# Changing a nanobody at its interface with a DUF6894 protein

The target, a DUF6894 family protein from an unclassified Mesorhizobium (possibly one domain of it): MIRSGKCLTIPSWNQAQSGRFTNVMPLYFFDTIENGQITRDDLGVEMSPCDMREEAKRLLPAIVADHPLPADLNDFAVWVRDKSGCCVYEASLTLITRTLLAPA

The starting binder, a nanobody: EVQLVESGGGLVQTGDSLRLSCAASGSIFSAPIVAWFRQAPGKQRELVARVLGRNLQGYADFAKVRFTISRDTAKQTVYLQMSSLRPEDTAVYYCAVKQRQGTYWGQGTQVTVSS

Predicted complex (target, then binder):
């Protein structure tokens, strides 16, 4: 059995009140971290859990592409918090660069 | 280095729509955070909306229904579409970009909404 990373959608069966509590898209907060420097997301984005995971992974390349990167070791992360403030997902990337010696 | 130039502000009437643009020199499309702020006379600057990465939009409560932020990486431009404008939206609107070197601000564009 192979999971391909597809998102699962669970229908609501038990709405307590119209438009409240169940099957509303959750609100997620995407904090970005660059070499220990945190930029907190105070506004958030409503999306499904599966879309949240995909967007966290897409955000990492945008952080890395923000040049310049003068060091050879760079750590990047996205921490996703839910509305209660709990971290529910992390995506991280370590970029290691080195100059290769050329024969003389 | 990024230089930001806002445009599209002006005097409009209550209920009008207005589109603000922020043109950038440099690599704005790679910046992880782009945003619009506003500052009314005598008030502190407040966040209106922001985009994380390519398209993760977030809005302050007053802006959720009436404003839309977007970025066009091909044009190196950030937009704020404002609709149903109210006199309390009167402010200087600033474009901002958070990059690794720091946060860059535009000079601001005035929006004035008359009743």
């Amino acid at each position: 059995m192979i999971r391909s990373g597809k998102c699962l959608t669970i229908p609501s069966w038990n709405q307590a009140q119209s438009g409240r509590f169940t099957n509303v898209m959750p609100l997620y907060f995407f904090d970005t971290i660059e070499n220990g420097q945190i930029t907190r997301d105070d506004l958030g984005v409503e999306m499904s859990p599966c879309d949240m995971r995909e967007e966290a992974k897409r955000l990492l390349p945008a952080i890395v592409a923000d040049h310049p990167l003068p060091a050879d070791l760079n750590d990047f992360a996205v921490w996703v918090r839910d509305k209660s403030g709990c971290c529910v997902y992390e995506a991280s990337l370590t970029l290691i660069t080195r100059t290769l010696l050329a024969p003389a | 280095e990024v230089q930001l130039v806002e445009s599209g502000g002006g005097l409009v009437q209550t209920g009008d729509s207005l589109r603000l643009s922020c043109a950038a020199s440099g690599s704005i499309f790679s910046a992880p955070i782009v945003a619009w702020f506003r500052q009314a006379p005598g008030k502190q600057r407040e966040l209106v909306a922001r985009v994380l990465g390519r398209n993760l939009q977030g809005y302050a409560d007053f802006a959720k229904v009436r404003f839309t932020i977007s970025r066009d990486t091909a044009k190196q431009t950030v937009y704020l579409q404002m609709s149903s404008l109210r006199p309390e939206d009167t402010a200087v609107y600033y474009c901002a970009v958070k990059q690794r070197q720091g946060t860059y601000w535009g000079q601001g564009t005035q929006v004035t909404v008359s009743s």

Residues are numbered sequentially along each chain, not by an antibody scheme. The target site combines strand residues (Phe30, Thr32, Glu34, Thr39), a loop from Arg40 to Val45, and a helical face from Glu55 to Asp66. It mixes hydrophobic patches with many acidic side chains.

At the start, the binder's CDR1 lies against target Thr39 and the end of the helix. CDR2 covers Phe30 and Leu59 and forms a salt bridge with Asp41, while CDR3 reaches Glu34, Thr39 and Asp66.

All structures and outcomes here come from a computational model, so they are plausible but untested. Each round is compared with the working design, the best one so far.

## Round 1: N55R

Q: What does N55R do in CDR2?

A: The variant ranks lower, so the starting sequence remains the working design. Binder Asn55 has no steady target contact, and with arginine there the model cannot place the binder reliably. The contacts therefore offer no explanation.

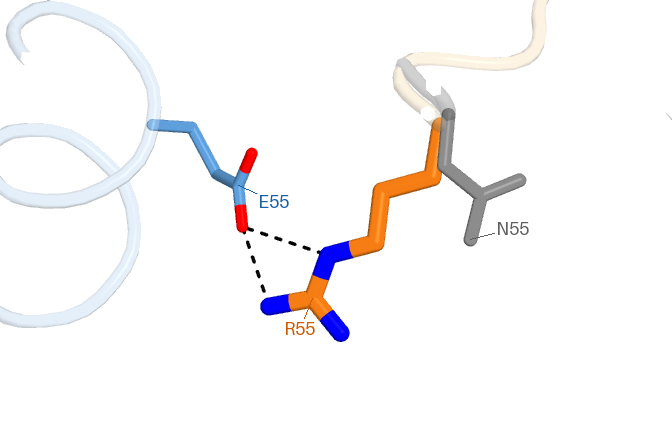
N55R near target Glu55, with the old side chain gray, the new one orange and target residues blue. The close-ups each come from a single predicted structure, whose polar contacts are dashed; the text goes by what most predictions agree on, which may be fewer bonds.

## Round 2: Q99R

Q: How does Q99R in CDR3 fare?

A: The ranking is about level, and the change is not kept. Binder Gln99 hydrogen-bonds to and rests against target Asp66. Arginine forms a salt bridge with that aspartate and bonds to its backbone, but neighboring binder Arg100 loses its own Asp66 contacts. The gain and loss may cancel.

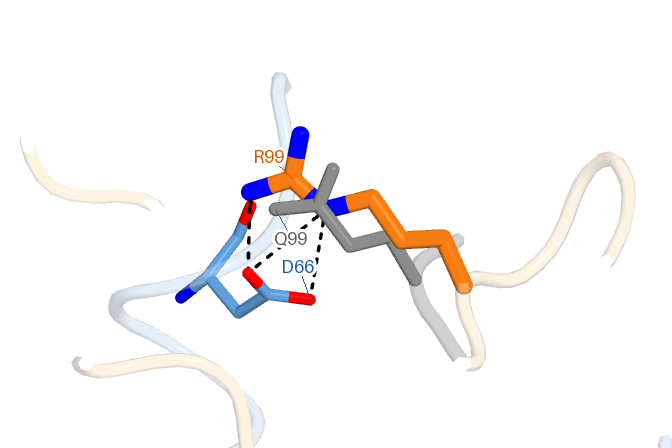
Q99R with target Asp66.

## Round 3: N55R, Q57T and R100G

Q: What happens when N55R and Q57T in CDR2 join R100G in CDR3?

A: Predicted binding is stronger, and all three enter the working design. Binder Arg100 gives up a salt bridge with target Glu34 and contacts with Ile63, Asp66 and Leu69. The binder shifts, and the Gly100 backbone hydrogen-bonds to target Thr39, while binder Pro32 moves from Asp66 onto Glu34 and Thr39.

Binder Thr57, like the glutamine before it, only grazes the target. Binder Arg55 now sits near the like-charged target Arg58, and binder Arg54 no longer does. Glycine may let CDR3 settle closer to the strand, but this round cannot divide the credit.

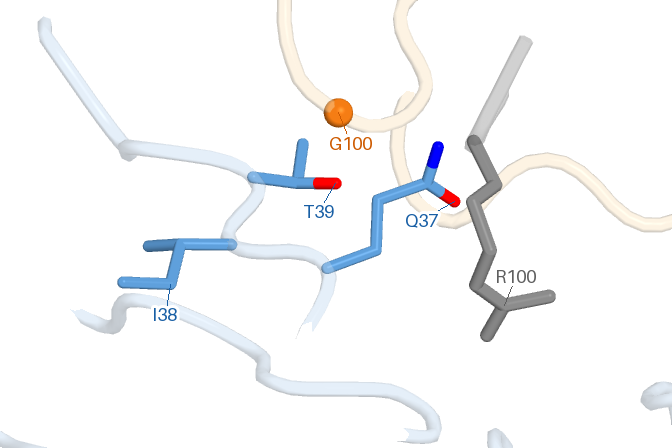
R100G with target Gln37, Ile38 and Thr39, the old binder laid onto the new pose.

## Round 4: L52I

Q: What follows from L52I in CDR2?

A: The design ranks far higher and is carried forward. Binder Leu52 touches target Phe30, Asp41 and Leu59, and isoleucine keeps only the last two. Binder Arg55 also leaves the vicinity of target Arg58. The two side chains are equal in size but branch differently, so a better fit is a reasonable inference, though the contacts alone do not explain so large a gain.

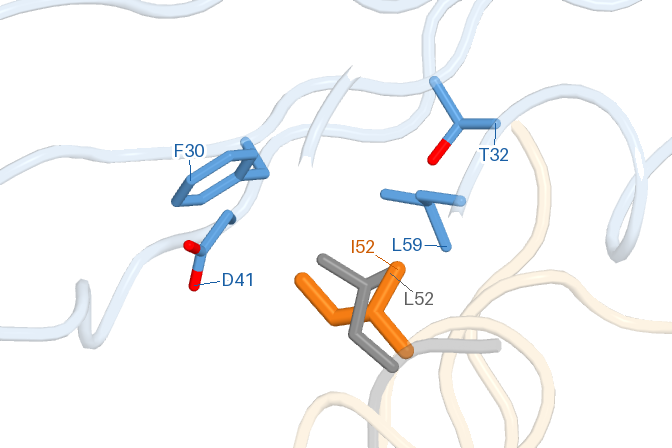
L52I with target Phe30, Thr32, Asp41 and Leu59.

## Round 5: K98H

Q: What is the effect of K98H in CDR3?

A: Predicted binding is much weaker, and lysine stays. Binder Lys98 lies along target Thr39, hydrogen-bonds to the Arg40 backbone and forms a salt bridge with Asp42. The histidine variant yields no dependable pose. Being shorter and mostly uncharged, histidine probably cannot supply the same interactions.

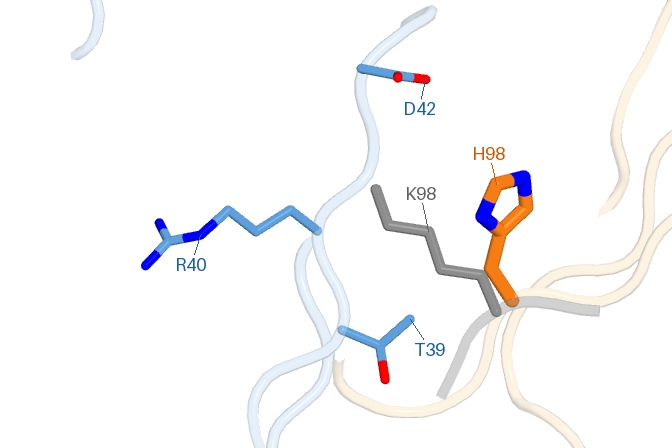
K98H with target Thr39, Arg40 and Asp42.

## Round 6: P32I, I52L and R54G

Q: How does P32I in CDR1 fare alongside I52L and R54G in CDR2?

A: The combination ranks lower and is dropped. The binder repositions, and its residue 32 moves from target Thr32, Glu34 and Thr39 to Ala62, Ile63 and Asp66. Binder Leu52 keeps Leu59 but loses Asp41. Removing binder Arg54 costs its contact with Ala62 and its salt bridge with Asp66.

Binder Arg55 gains a salt bridge with target Glu55 but crowds Arg58, and binder Ile33 and Arg50 lose contacts. Round 4 makes the return to leucine a suspect, although any of the three changes could contribute.

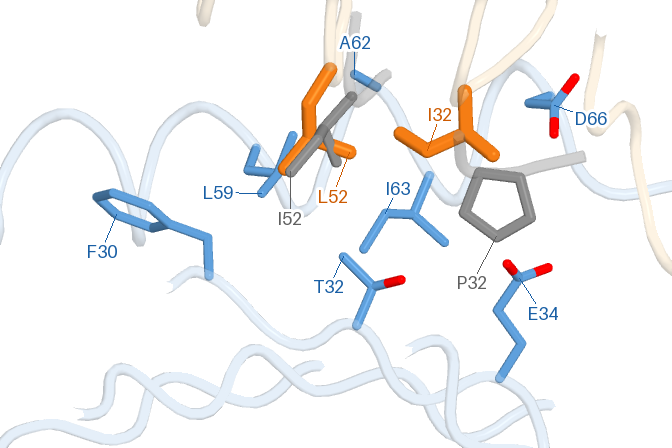
P32I and I52L with target Phe30, Thr32, Glu34, Leu59, Ala62, Ile63 and Asp66.

## Round 7: G100N

Q: Where does G100N in CDR3 leave the design?

A: It ranks far lower, so glycine is retained. Binder Gly100 bonds through its backbone to target Thr39, whereas the asparagine variant has no reliable placement. Even a modest side chain may cost room or backbone freedom here.

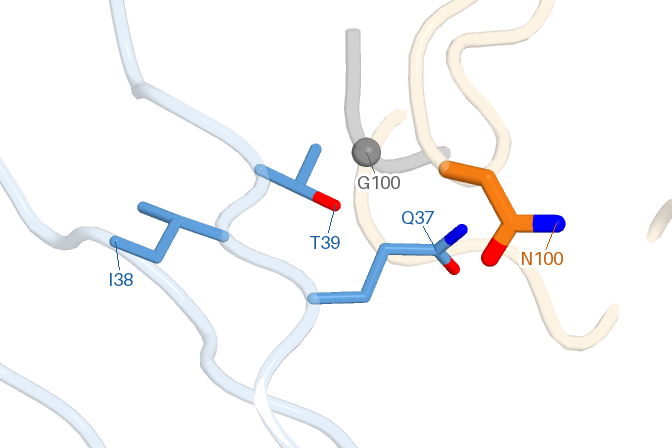
G100N with target Gln37, Ile38 and Thr39, the variant laid onto the earlier design's pose.

## Round 8: I52V

Q: What does I52V do in CDR2?

A: Predicted binding becomes much weaker, and isoleucine stays. Binder Val52 still touches target Leu59 but no longer reaches Asp41, which binder Ile33 now contacts. Binder Arg55 again approaches target Arg58. Valine branches like isoleucine but is one carbon shorter, so together with round 4 this suggests that both length and shape matter.

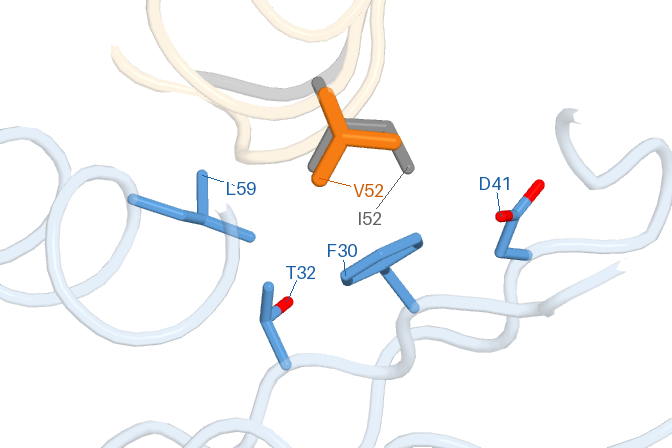
I52V with target Phe30, Thr32, Asp41 and Leu59.

## Round 9: G100Y

Q: How does G100Y in CDR3 compare?

A: It ranks well below the working design and is set aside. Binder Tyr100 rests against target Glu34, Gln37, His67 and Pro68, and its backbone bonds to Asp66 instead of Thr39. The binder shifts, taking its Pro32 off the strands and onto Asp66, while its Arg55 pairs with target Glu55. The ring's new contacts apparently do not repay the lost arrangement.

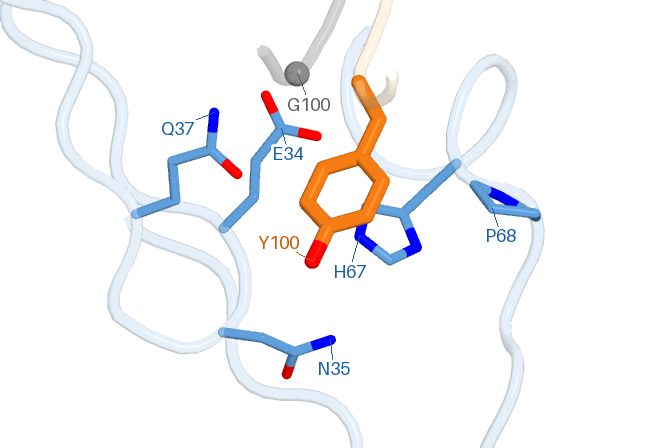
G100Y with target Glu34, Asn35, Gln37, His67 and Pro68, the old binder laid onto the new pose.

## Round 10: P32I, T57N and G100L

Q: What comes of P32I, T57N and G100L, one in each CDR?

A: Predicted binding is far weaker, and none is kept. In a shifted pose, binder Ile32 again leaves the strands for target Ala62 and Ile63. Binder Leu100 touches Glu34 without the Thr39 bond, and binder Asn57 just brushes Gly44 and Val45.

Binder Lys98 loses its bonds to target Arg40 and Asp42, and binder Arg54 comes off Ala62. These losses may explain the drop, but they cannot be assigned to one change.

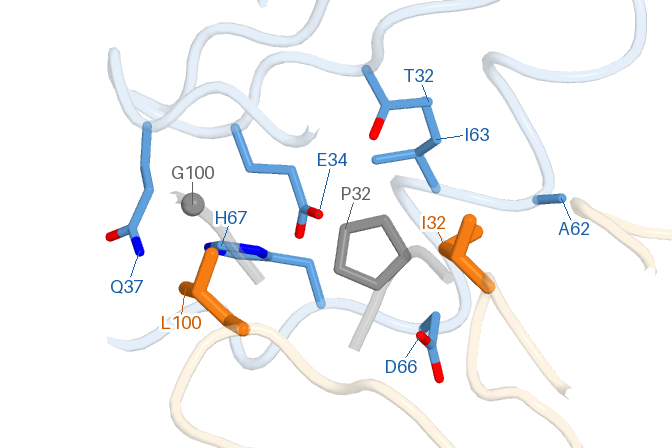
P32I and G100L with target Thr32, Glu34, Gln37, Ala62, Ile63, Asp66 and His67.

## Round 11: Q101E

Q: What is the result of Q101E in CDR3?

A: The variant ranks higher and becomes the working design. Both glutamine and glutamate at binder position 101 make only glancing contact with target Ile38. Elsewhere, binder Arg55 returns near target Arg58, a pairing that would normally repel. The contacts do not account for the gain.

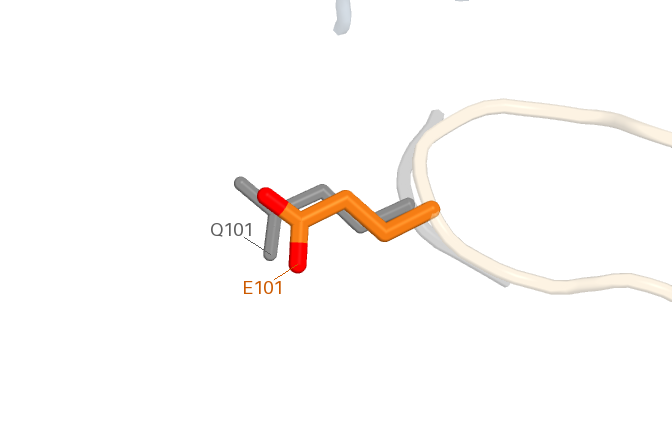
Q101E, with no target residue close enough to be drawn.

## Round 12: G100R

Q: What happens when G100R restores the original CDR3 residue?

A: Predicted binding is much weaker, so glycine remains. In place of the arrangement with binder Gly100 bonded to target Thr39, the model finds no trustworthy pose. Arginine makes several contacts in the starting design, so its suitability seems to depend on the surrounding sequence.

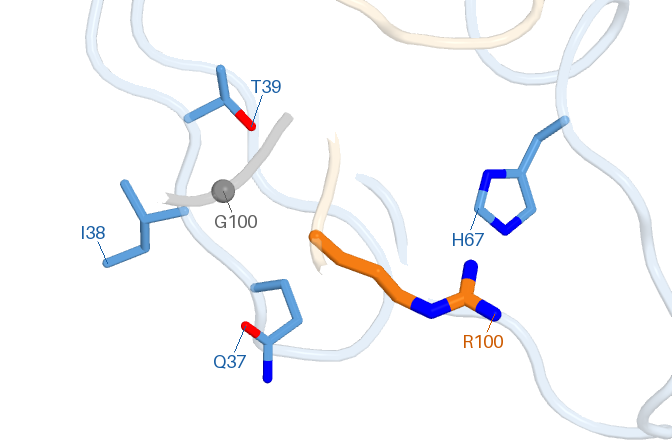
G100R with target Gln37, Ile38, Thr39 and His67.

## Round 13: G100K

Q: And G100K at the same binder position?

A: This ranks far lower and is discarded. Glycine's backbone bond to target Thr39 again gives way to an uncertain placement. Despite the target's many acidic residues, a long, positive side chain appears not to suit this spot in the working design.

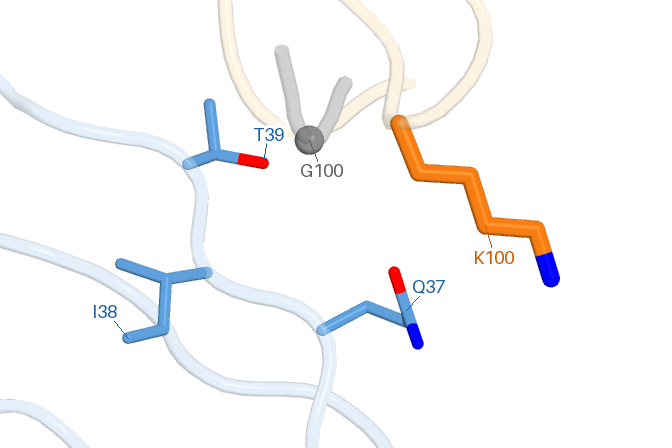
G100K with target Gln37, Ile38 and Thr39.

## Round 14: R50K

Q: What does R50K do in CDR2?

A: Predicted binding is far weaker, and arginine stays. Binder Lys50 preserves the salt bridge with target Asp41 and the contact with Leu43, but lacks the hydrogen bond to the Gly44 backbone. Arginine's broad guanidinium group can bond in several directions at once, which probably matters here beyond its charge.

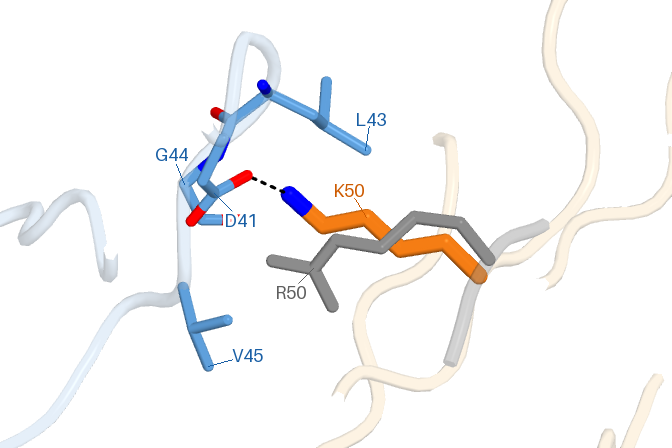
R50K with target Asp41, Leu43, Gly44 and Val45.

## Round 15: Y59F

Q: How does Y59F in CDR2 fare?

A: Predicted binding is essentially unchanged, and the working design keeps tyrosine. Either ring at binder position 59 only skims target Leu43, so the hydroxyl group seems to contribute little.

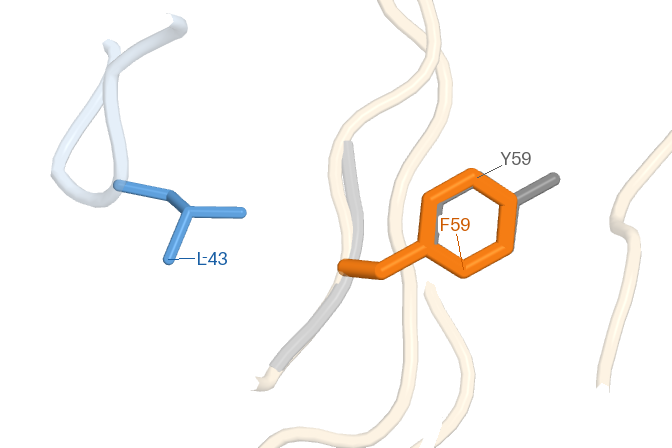
Y59F with target Leu43.

## Round 16: G53N, L56I and G100N

Q: What do G53N and L56I in CDR2 do together with G100N in CDR3?

A: The set ranks far lower and is not adopted. Binder Gly53 hardly meets the helix, whereas Asn53 presses on target Leu59, Ala62 and Ile63 and hydrogen-bonds to Asp66. Binder Ile56 adds Val45 to leucine's contacts with Phe30 and Glu55. Binder Asn100 touches Gln37 and keeps the Thr39 bond.

However, binder Arg54 loses target Ala62, and binder Gln99 loses a hydrogen bond to Glu34. G100N is a likely contributor given round 7, so the Thr39 bond alone seems insufficient. The other two changes cannot be judged separately.

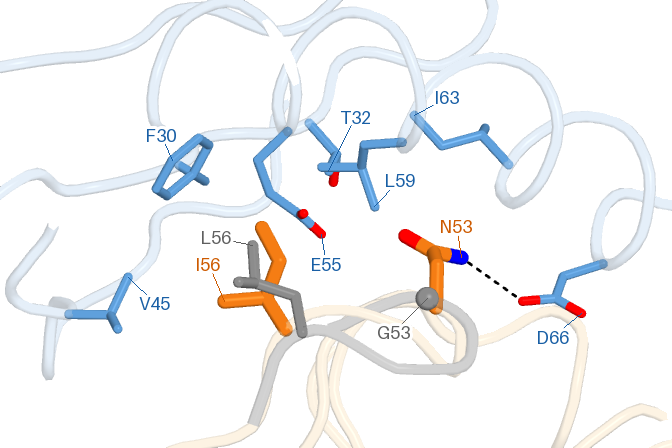
L56I and G53N with target Phe30, Thr32, Val45, Glu55, Leu59, Ile63 and Asp66.

## The final design

The best design comes from round 11 and carries L52I, N55R, Q57T, R100G and Q101E. It ranks far higher than the start, and the model is confident in its interface.

Its sequence: EVQLVESGGGLVQTGDSLRLSCAASGSIFSAPIVAWFRQAPGKQRELVARVIGRRLTGYADFAKVRFTISRDTAKQTVYLQMSSLRPEDTAVYYCAVKQGEGTYWGQGTQVTVSS

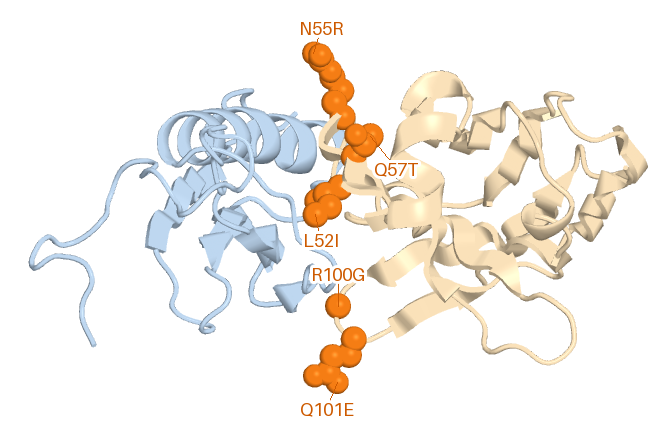
The whole final complex, with the target pale blue, the binder pale orange and side chains that differ from the start as orange spheres.

## What this target wants from a binder

The predictions favor specific positive side chains at the target's acidic loop. Binder Arg50 links Asp41 to the Gly44 backbone, and binder Lys98 links Asp42 to the Arg40 backbone. Beside target Leu59 and Asp41, they favor isoleucine at binder position 52 over leucine or valine. Against target Thr39, they favor glycine at position 100, since every replacement tried ranks far lower.

Other modelled contacts are less directly tested. Binder Pro32 and Ile33 lie on the strands, Leu47 covers target Leu43, and Leu56 covers Phe30. Binder Arg54 pairs with target Asp66, and Gln99 bonds to Glu34. At the edge, glutamate is preferred to glutamine at position 101 for unclear reasons, while position 59 accepts tyrosine or phenylalanine.

The predictions argue against lysine at binder position 50, histidine at 98 and added bulk at 100. They also caution against changes that pull Pro32 off the strands or add contacts at the expense of established ones.